Side-chain substitutions in a nanobody directed at an ASCH domain

The target was an ASCH domain-containing protein from Alphaproteobacteria, possibly one domain of a longer chain, and the binder was a nanobody. A structure prediction model produced all the structures and binding outcomes described here, and none was measured.

Target sequence: MVAYSFTPRFEVPILEGRKTRTIRAIGRRRHARPGEELQLYVGMQTSACRLLARRSCSSVVPVRLVFGTAGLAELFEVDGAPIAPAAMEAFARADGFEDTGDMARFWFATHAKRGTAVVDFAGLMVSWA

Starting nanobody: QVQLQESGGGLVQAGGSLRVSCAASGRLLSDYDVAWFRQAPGKEREFLAAMDSDNTKLYGDSVRGRFTISRDYAKNSVDLQLDGLRPEDTAVYYCAAIEPSDDNEWDWDSAYWGQGTQVTVSS

Co-folded model of the target and the binder:
């Protein structure tokens, strides 16, 4: 089984079943495989750590997210293929955001430094639905 | 302690391409945030691109779409592909490595710096 930590903003979307995946850097930690149990926590590295849910991993695929000028979503690639621009809003909502603007602001706040105009992230999309 | 060595600079015609490379010894660059800068005579140092330790690529506005940063694990290097070069891209290109931080700012004055590689673009 593999544990994933979330900020509190994703608790309700996870429990409601709206958020069905997480996007993570490849990093050094092992990610889940299809069929493996996922343990979804809030605040794993804090004293307020608690388990939200146990889910079964349904898929793990490569993902690329590009956010550009003014924090706009420019390109989402899933499993090596770009998704249609019209599908970007639904993609953001399935990841627990209100819209692509909300998602872009989150990704910039997490990754961008002073001087950054483009954030180009590559990692894995771990899904449980 | 990490030591950085840039390579791949040279003379190229406008519209041409070069690949500059930042190779490290002593430590794995994958453990660092690595950035490329350039400085032309009489100009301030300009941020071009960075690769953070999670392999997110960050680009400055002036070079988006023309320069591409990448990591080569086998060579322990971070490279910058320079496409569509213009005479105004003429500069010394430097790489820098700094330990990752959750801050929105890097303190590049505390970074490890290479010696630089000259890129000259003729018209």
């Amino acid at each position: 089984m593999v544990a994933y930590s979330f900020t509190p903003r994703f608790e309700v979307p996870i429990l409601e079943g709206r958020k069905t995946r997480t996007i993570r850097a490849i990093g050094r930690r092992r990610h889940a495989r299809p069929g493996e149990e996922l343990q979804l926590y809030v605040g794993m590295q804090t004293s307020a750590c608690r388990l939200l849910a146990r889910r079964s991993c349904s898929s793990v695929v490569p993902v690329r997210l590009v956010f550009g000028t003014a924090g706009l979503a420019e390109l989402f690639e899933v499993d090596g293929a770009p998704i249609a621009p019209a599908a970007m809003e639904a993609f953001a909502r399935a990841d627990g955001f209100e819209d692509t603007g909300d998602m872009a602001r989150f990704w910039f706040a997490t990754h961008a430094k002073r001087g950054t105009a483009v954030v180009d992230f590559a990692g894995l999309m771990v899904s449980w639905a | 302690q990490v030591q950085l060595q840039e390579s791949g600079g040279g003379l190229v015609q406008a519209g041409g391409s070069l690949r500059v490379s930042c190779a490290a010894s002593g430590r794995l660059l994958s453990d660092y945030d690595v950035a490329w800068f350039r400085q032309a005579p009489g100009k301030e140092r300009e941020f071009l691109a960075a690769m953070d330790s999670d392999n997110t690529k960050l680009y400055g506005d002036s070079v988006r779409g023309r320069f591409t940063i990448s990591r080569d694990y086998a060579k322990n290097s971070v490279d910058l592909q320079l496409d569509g070069l213009r005479p105004e891209d003429t500069a010394v290109y430097y790489c820098a490595a700094i330990e990752p931080s959750d801050d929105n700012e890097w303190d590049w004055d505390s970074a490890y710096w290479g010696q630089g590689t000259q890129v000259t673009v003729s018209s």

Residues are numbered sequentially along each chain, without an antibody numbering scheme. The starting design sat mainly on the target's loop from A112 to T116, the helix before it and the strand after it. In CDR2, K57 and Y59 paired backbones with that strand, L58 lay against target T116 and V119, and T56 hydrogen-bonded to target H111. CDR3 met the target's basic pair, K113 and R114. Framework residues F47, D61 and R64 added further contacts, and D31 in CDR1 formed a salt bridge with target R28.

Trial 1. E105P replaced a CDR3 glutamate that rested against target R114 and formed a salt bridge with it. Predicted affinity fell sharply. Proline still touched R114, but the salt bridge was gone, as was the backbone hydrogen bond from binder D103 to target K113. Losing the charge and constraining the loop may both have contributed, and the starting design was retained.

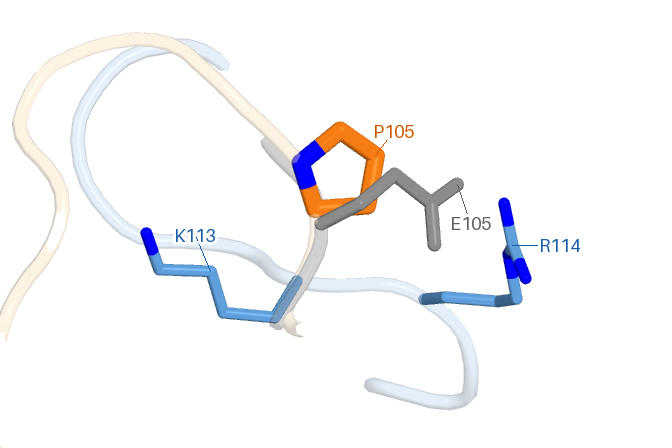
E105P beside target K113 and R114, with the old side chain in gray, the new one in orange and target residues in blue. These views use one predicted model apiece and draw its polar contacts as dashes; the description keeps to bonds found in a majority of the models.

Trial 2. N104Y changed a CDR3 asparagine that only grazed target A109, A112, K113 and R114. The variant scored above the starting design and became the best design so far. Tyrosine settled against A112, K113 and R114, and its backbone hydrogen-bonded to that of R114. Lysine and arginine have long aliphatic stems beneath their charged tips, and these probably offered a good surface for an aromatic ring.

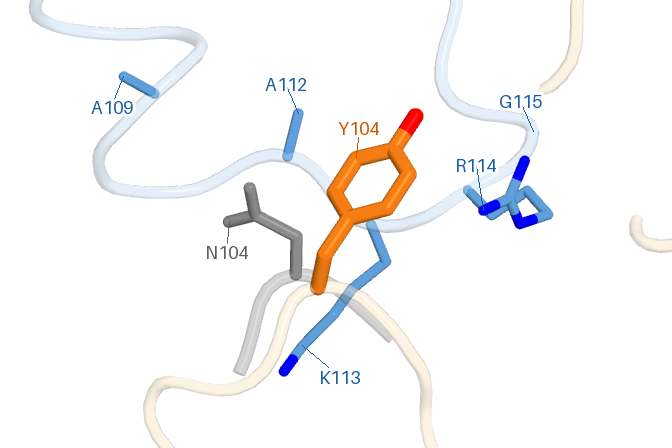
N104Y with target A109, A112, K113, R114 and G115.

Trial 3. D33G+D103K altered two aspartates near target K113: D33 in CDR1 brushed it, and D103 in CDR3 made a backbone hydrogen bond to it. The pair ranked far worse and was dropped. The complex could not be placed with confidence, so no new contacts could be assigned. Removing two acids and adding a base beside a target lysine was plausibly unfavorable, though the two effects were not separated.

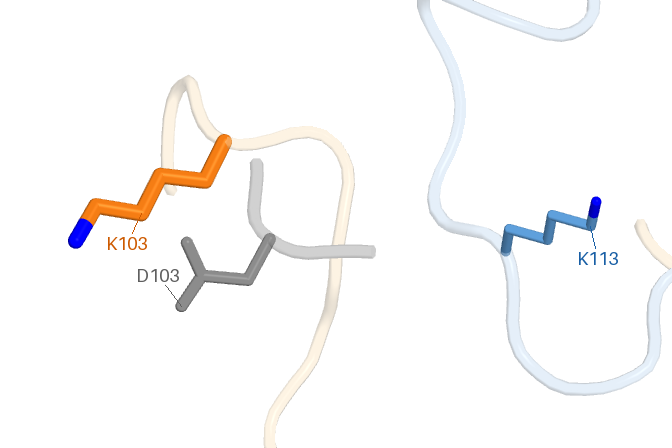
D103K with target K113.

Trial 4. In D31R+D52K, the CDR1 aspartate at 31 had no stable target contact in the best design so far, and the CDR2 aspartate at 52 only skimmed target H111. Predicted affinity rose, and both substitutions were carried forward. K52 hydrogen-bonded to the backbone of H111, while binder L58 gained contact with target K113 and binder S101 gained a further hydrogen bond to it. R31 lay near the like-charged target R28, which is no obvious benefit. A lysine reaching an exposed carbonyl at the helix end is the more appealing explanation, but neither substitution was tested alone.

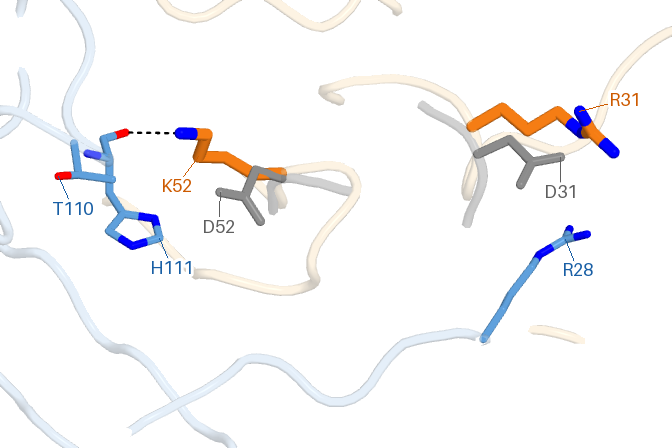
D52K and D31R with target R28, T110 and H111.

Trial 5. Y104D+E105L replaced the tyrosine lying along target A112 to R114 and the glutamate paired with R114. The predicted effect was strongly negative, and neither substitution was kept. Both new residues made only glancing contact with the loop. The backbone bond and salt bridge to R114 disappeared, along with a hydrogen bond from binder S101 to target K113. Moving the acid one position along the chain apparently could not make up for the lost ring and ion pair.

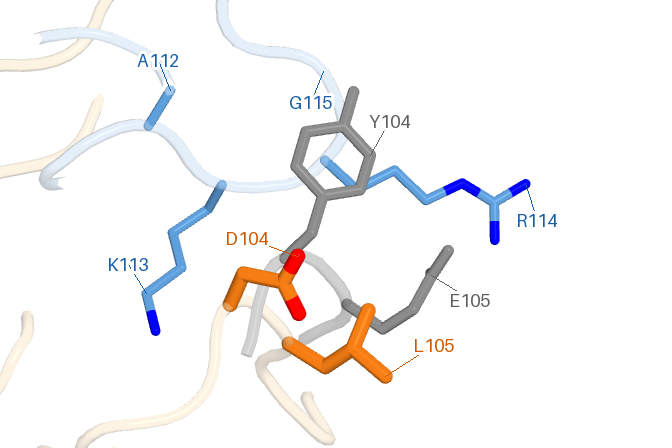
Y104D and E105L with target A112, K113, R114 and G115.

Trial 6. D33Y+K57H changed the aspartate at the fringe of target K113 and the CDR2 lysine whose backbone paired with target D120. This variant scored far below the best design so far and was set aside. No reliable pose emerged. Tyrosine may have crowded the space near K113, or histidine may have suited the acidic D120 less well than lysine, but there were no contacts to distinguish these possibilities.

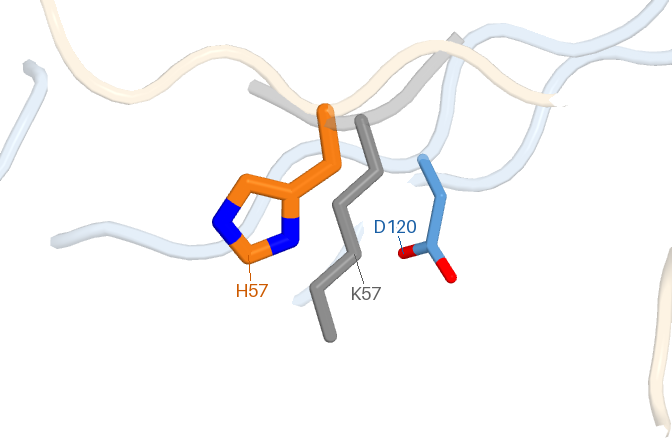
K57H with target D120.

Trial 7. D33E+D103N again concerned the aspartate that brushed target K113 and the one whose backbone bonded to it. The combination was expected to enhance affinity and became the best design so far. E33 formed a salt bridge with K113, and N103 preserved the backbone bond. Glutamate is one methylene longer than aspartate, which probably brought the carboxylate within reach of the lysine, although a contribution from D103N could not be excluded.

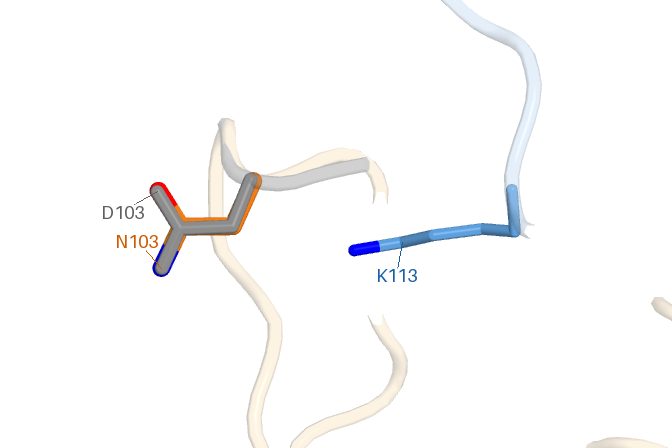
D103N with target K113.

Trial 8. Y59K replaced a CDR2 tyrosine that leaned on target V118 and made backbone hydrogen bonds with target A117 and V118. Predicted affinity was essentially unchanged, and tyrosine was retained. Lysine kept all these contacts and added a salt bridge with target D120, but it also approached the target's own R64. Attraction and repulsion may have cancelled, while the strand pairing did not appear to need the ring.

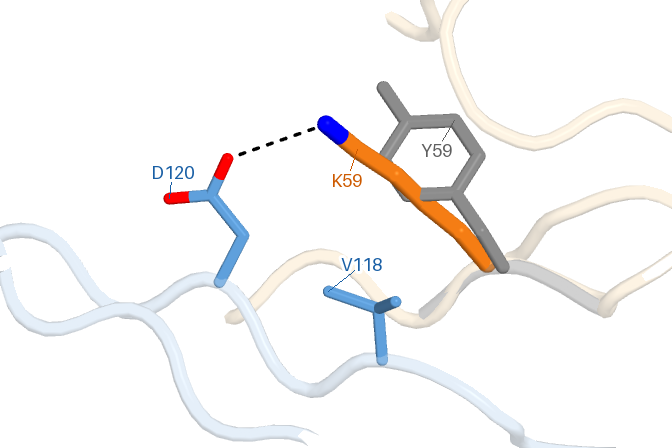
Y59K with target V118 and D120.

Trial 9. K52D+Y104N restored two starting residues, removing the lysine bonded to the backbone of target H111 and the tyrosine on the target loop. The variant ranked far worse and was discarded. D52 and binder T56 hydrogen-bonded to H111, and N104 made a backbone bond to target K113, but the packing at 104 and its bond to target R114 were lost. Binder L58 shifted from target A112 and K113 toward H111, and binder S101 lost its backbone bond to K113. The new polar contacts seemed a poor exchange for a close fit around the loop.

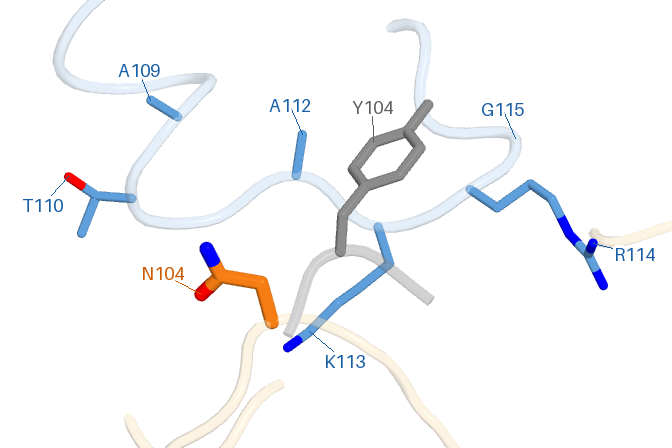
Y104N with target A109, T110, A112, K113, R114 and G115.

Trial 10. L58F enlarged a CDR2 leucine nestled among target A112, K113, T116 and V119. Predicted affinity dropped steeply, so leucine stayed. The model found no convincing arrangement for the complex. Since this was the only substitution and both residues are hydrophobic, shape was the likely difficulty: a broad, rigid ring may not fit where the branched leucine did.

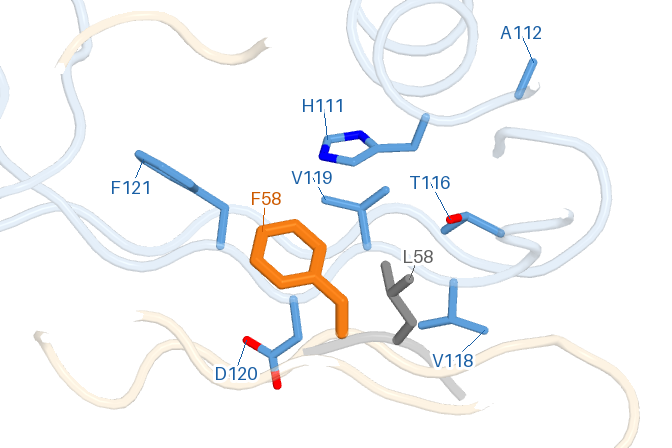
L58F with target H111, A112, T116, V118, V119, D120 and F121.

Trial 11. K57E+L58F combined the same phenylalanine with a charge reversal at the lysine whose backbone paired with target D120. The pair scored far below the best design so far and was not adopted. Once more the pose was uncertain. Glutamate could have been repelled by D120, but L58F alone had already produced such a result, so little could be learned about position 57.

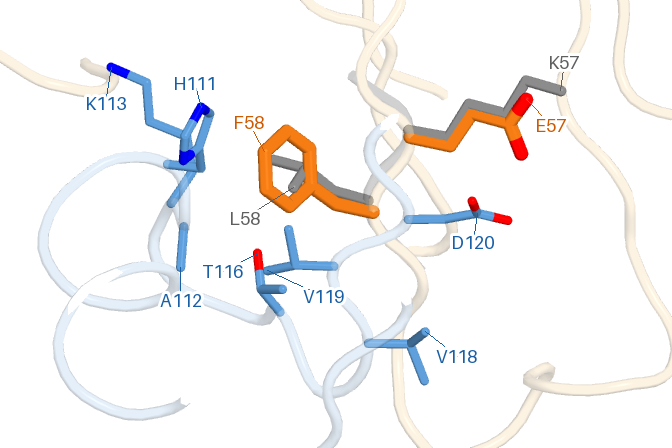
L58F and K57E, with the variant laid onto the earlier design's pose, beside target H111, A112, K113, T116, V118, V119 and D120.

Trial 12. Y104D+E105P replaced the neighboring CDR3 residues that held target R114, one through packing and a backbone bond, the other through packing and a salt bridge. It was expected to reduce affinity greatly and was dropped. D104 found no lasting contact, and P105 rested on target K113 instead. Binder S101 and N103 also lost their hydrogen bonds to K113, suggesting that positions 104 and 105 helped to seat the rest of CDR3.

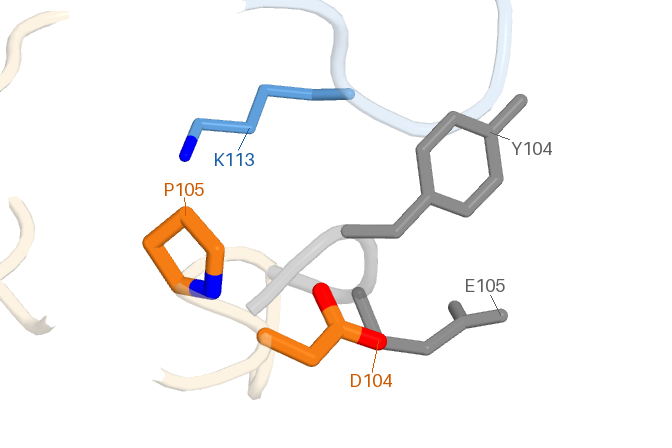
Y104D and E105P with target K113, the old binder laid onto the new pose.

Trial 13. D54G+Y104N removed a CDR2 side chain that touched target A25, together with the tyrosine along target A112 to R114. The variant ranked worse, and the best design so far stood. G54 only grazed target I26. N104 kept the backbone bond with R114 and hydrogen-bonded to the backbones of target A109 and A112, but binder E105 no longer lay against R114, and binder S101 lost its backbone bond to target K113. This was consistent with the ring being worth more than extra hydrogen bonds, though D54G may have shared in the loss.

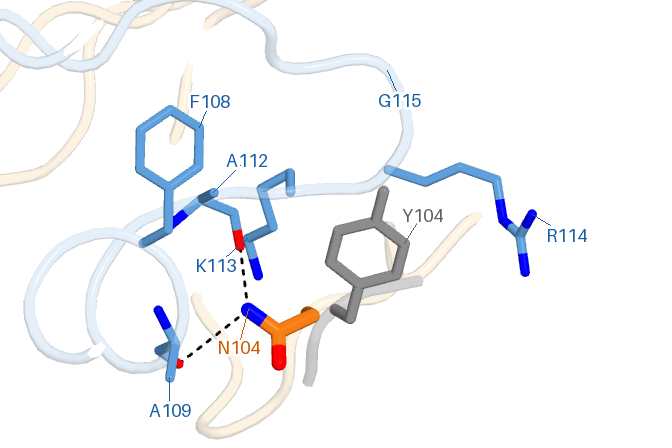
Y104N with target F108, A109, A112, K113, R114 and G115.

Trial 14. D54T+W106D changed the aspartate beside target A25 and a CDR3 tryptophan that lay against target K113 and hydrogen-bonded to the backbone of target R114. The predicted effect was large and negative, and neither substitution was carried forward. T54 maintained the contact with A25, and D106 formed a salt bridge with K113. However, the tryptophan's contacts were gone, binder S101 lost its bonds to K113, and binder T56 left target H111. Loss of the indole was the likelier cause, although it was not isolated.

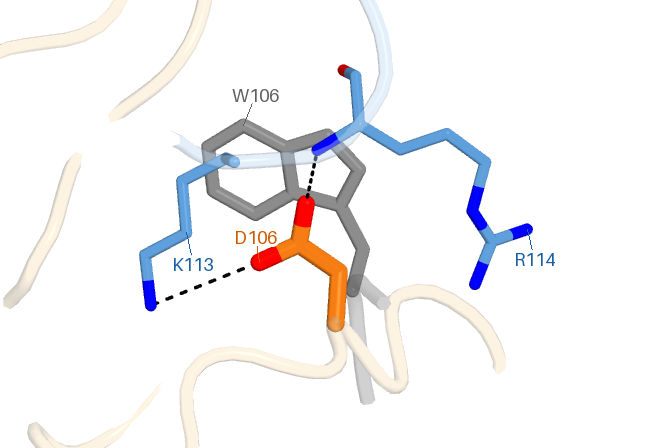
W106D with target K113 and R114.

Trial 15. E33D+K52E shortened the acid paired with target K113 and reversed the charge of the lysine bonded to the backbone of target H111. Predicted affinity fell a long way, so E33 and K52 remained. D33 had no consistent contact, whereas E52 hydrogen-bonded to H111 and took over the salt bridge with K113. Binder L58 lost its hold on target A112 and K113, and the backbone bond from binder S101 to K113 vanished. The direction from which an acid met K113 may therefore have mattered, since pairing it from position 52 came with a looser fit nearby.

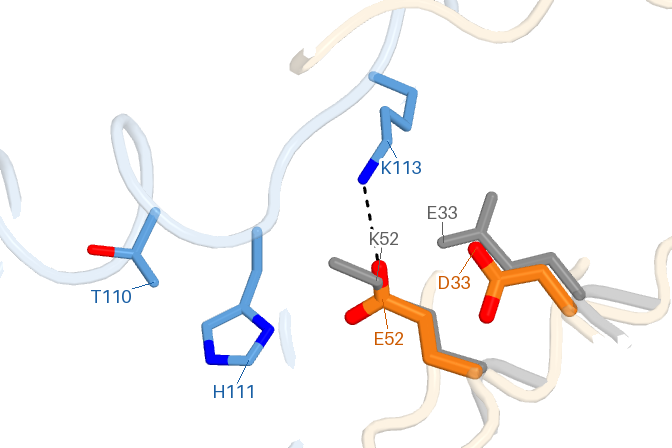
K52E and E33D with target T110, H111 and K113.

Trial 16. E33V put a small hydrophobic residue in place of the glutamate paired with target K113. It scored far below the best design so far and was discarded. Valine made no persistent target contact, and the interface shifted. Binder F47 moved from target G115 to K113, the binder's R64 gained a hydrogen bond to target T69, and binder T56 and L58 lost contact with target H111 and K113, respectively. This single substitution showed that E33 mattered to the prediction, probably because its salt bridge held K113 in position.

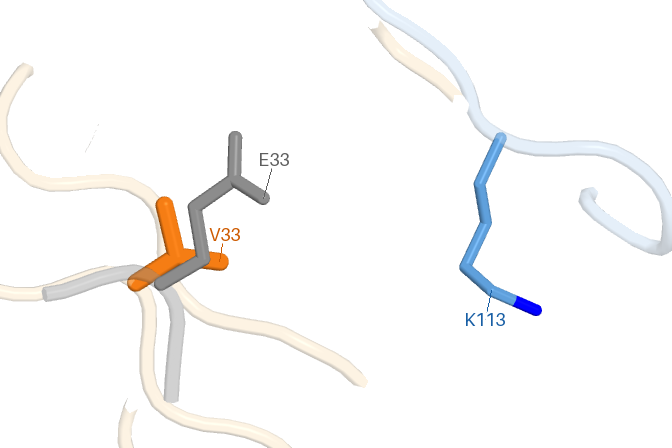
E33V with target K113.

Trial 17. N103G removed the side chain of the CDR3 residue whose backbone hydrogen-bonded to target K113. The variant ranked about the same, and asparagine was kept. Glycine made the same bond, as aspartate and asparagine had. The side chain thus seemed dispensable, which supported E33 as the main source of the gain in trial 7.

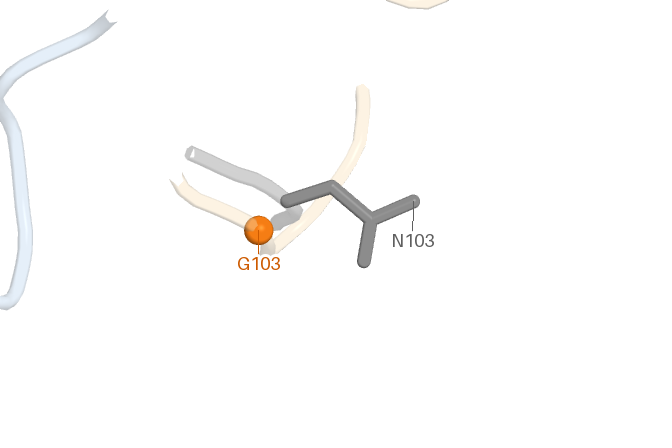
N103G, with no target residue close enough to be drawn.

Trial 18. L58R+S101L replaced the leucine among target A112, K113, T116 and V119, and the CDR3 serine that bonded to K113 through both backbone and side chain. The pair was expected to reduce affinity severely and was not kept. No dependable pose was obtained. Arginine would bring a long, charged group into a largely nonpolar site beside a lysine, and leucine lacks the serine hydroxyl, so either could have been responsible.

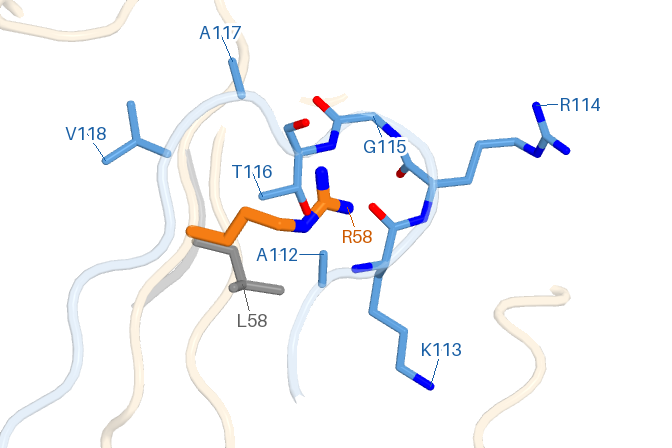
L58R, with the variant laid onto the earlier design's pose, beside target A112, K113, R114, G115, T116, A117 and V118.

The best design overall came from trial 7 and carried D31R+D33E+D52K+D103N+N104Y. It ranked far better than the starting design, and its interface was predicted with confidence.

Final nanobody: QVQLQESGGGLVQAGGSLRVSCAASGRLLSRYEVAWFRQAPGKEREFLAAMKSDNTKLYGDSVRGRFTISRDYAKNSVDLQLDGLRPEDTAVYYCAAIEPSDNYEWDWDSAYWGQGTQVTVSS

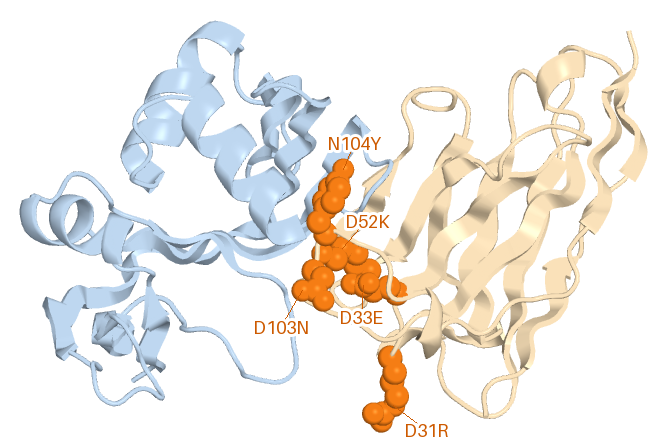
The whole final complex, with the target in pale blue, the binder in pale orange and the side chains that differ from the start as orange spheres.

The predictions favored a binder that surrounded target K113 and R114 while pairing its CDR2 backbone with the adjoining strand. Around the basic pair they preferred an acid long enough to reach K113 at binder position 33, a glutamate facing R114 at 105, and an aromatic ring along the loop at 104. Leucine suited position 58, between the target's loop and V119. Lysine at 52, serine at 101 and tryptophan at 106 also appeared useful, although they were changed only alongside other residues. Binder positions 57, 59 and 103 contributed backbone hydrogen bonds, with 59 tolerating lysine and 103 tolerating glycine.

The predictions disfavored phenylalanine at 58, valine at 33, proline at 105, and combinations that exchanged the aromatic residues at 104 or 106 for small polar ones. They also gave no support to adding acids merely because the site was basic: variants with new salt bridges to target K113 from binder position 52 or 106 ranked far worse. The favored charge pairs were those that left the surrounding packing and backbone hydrogen bonds intact.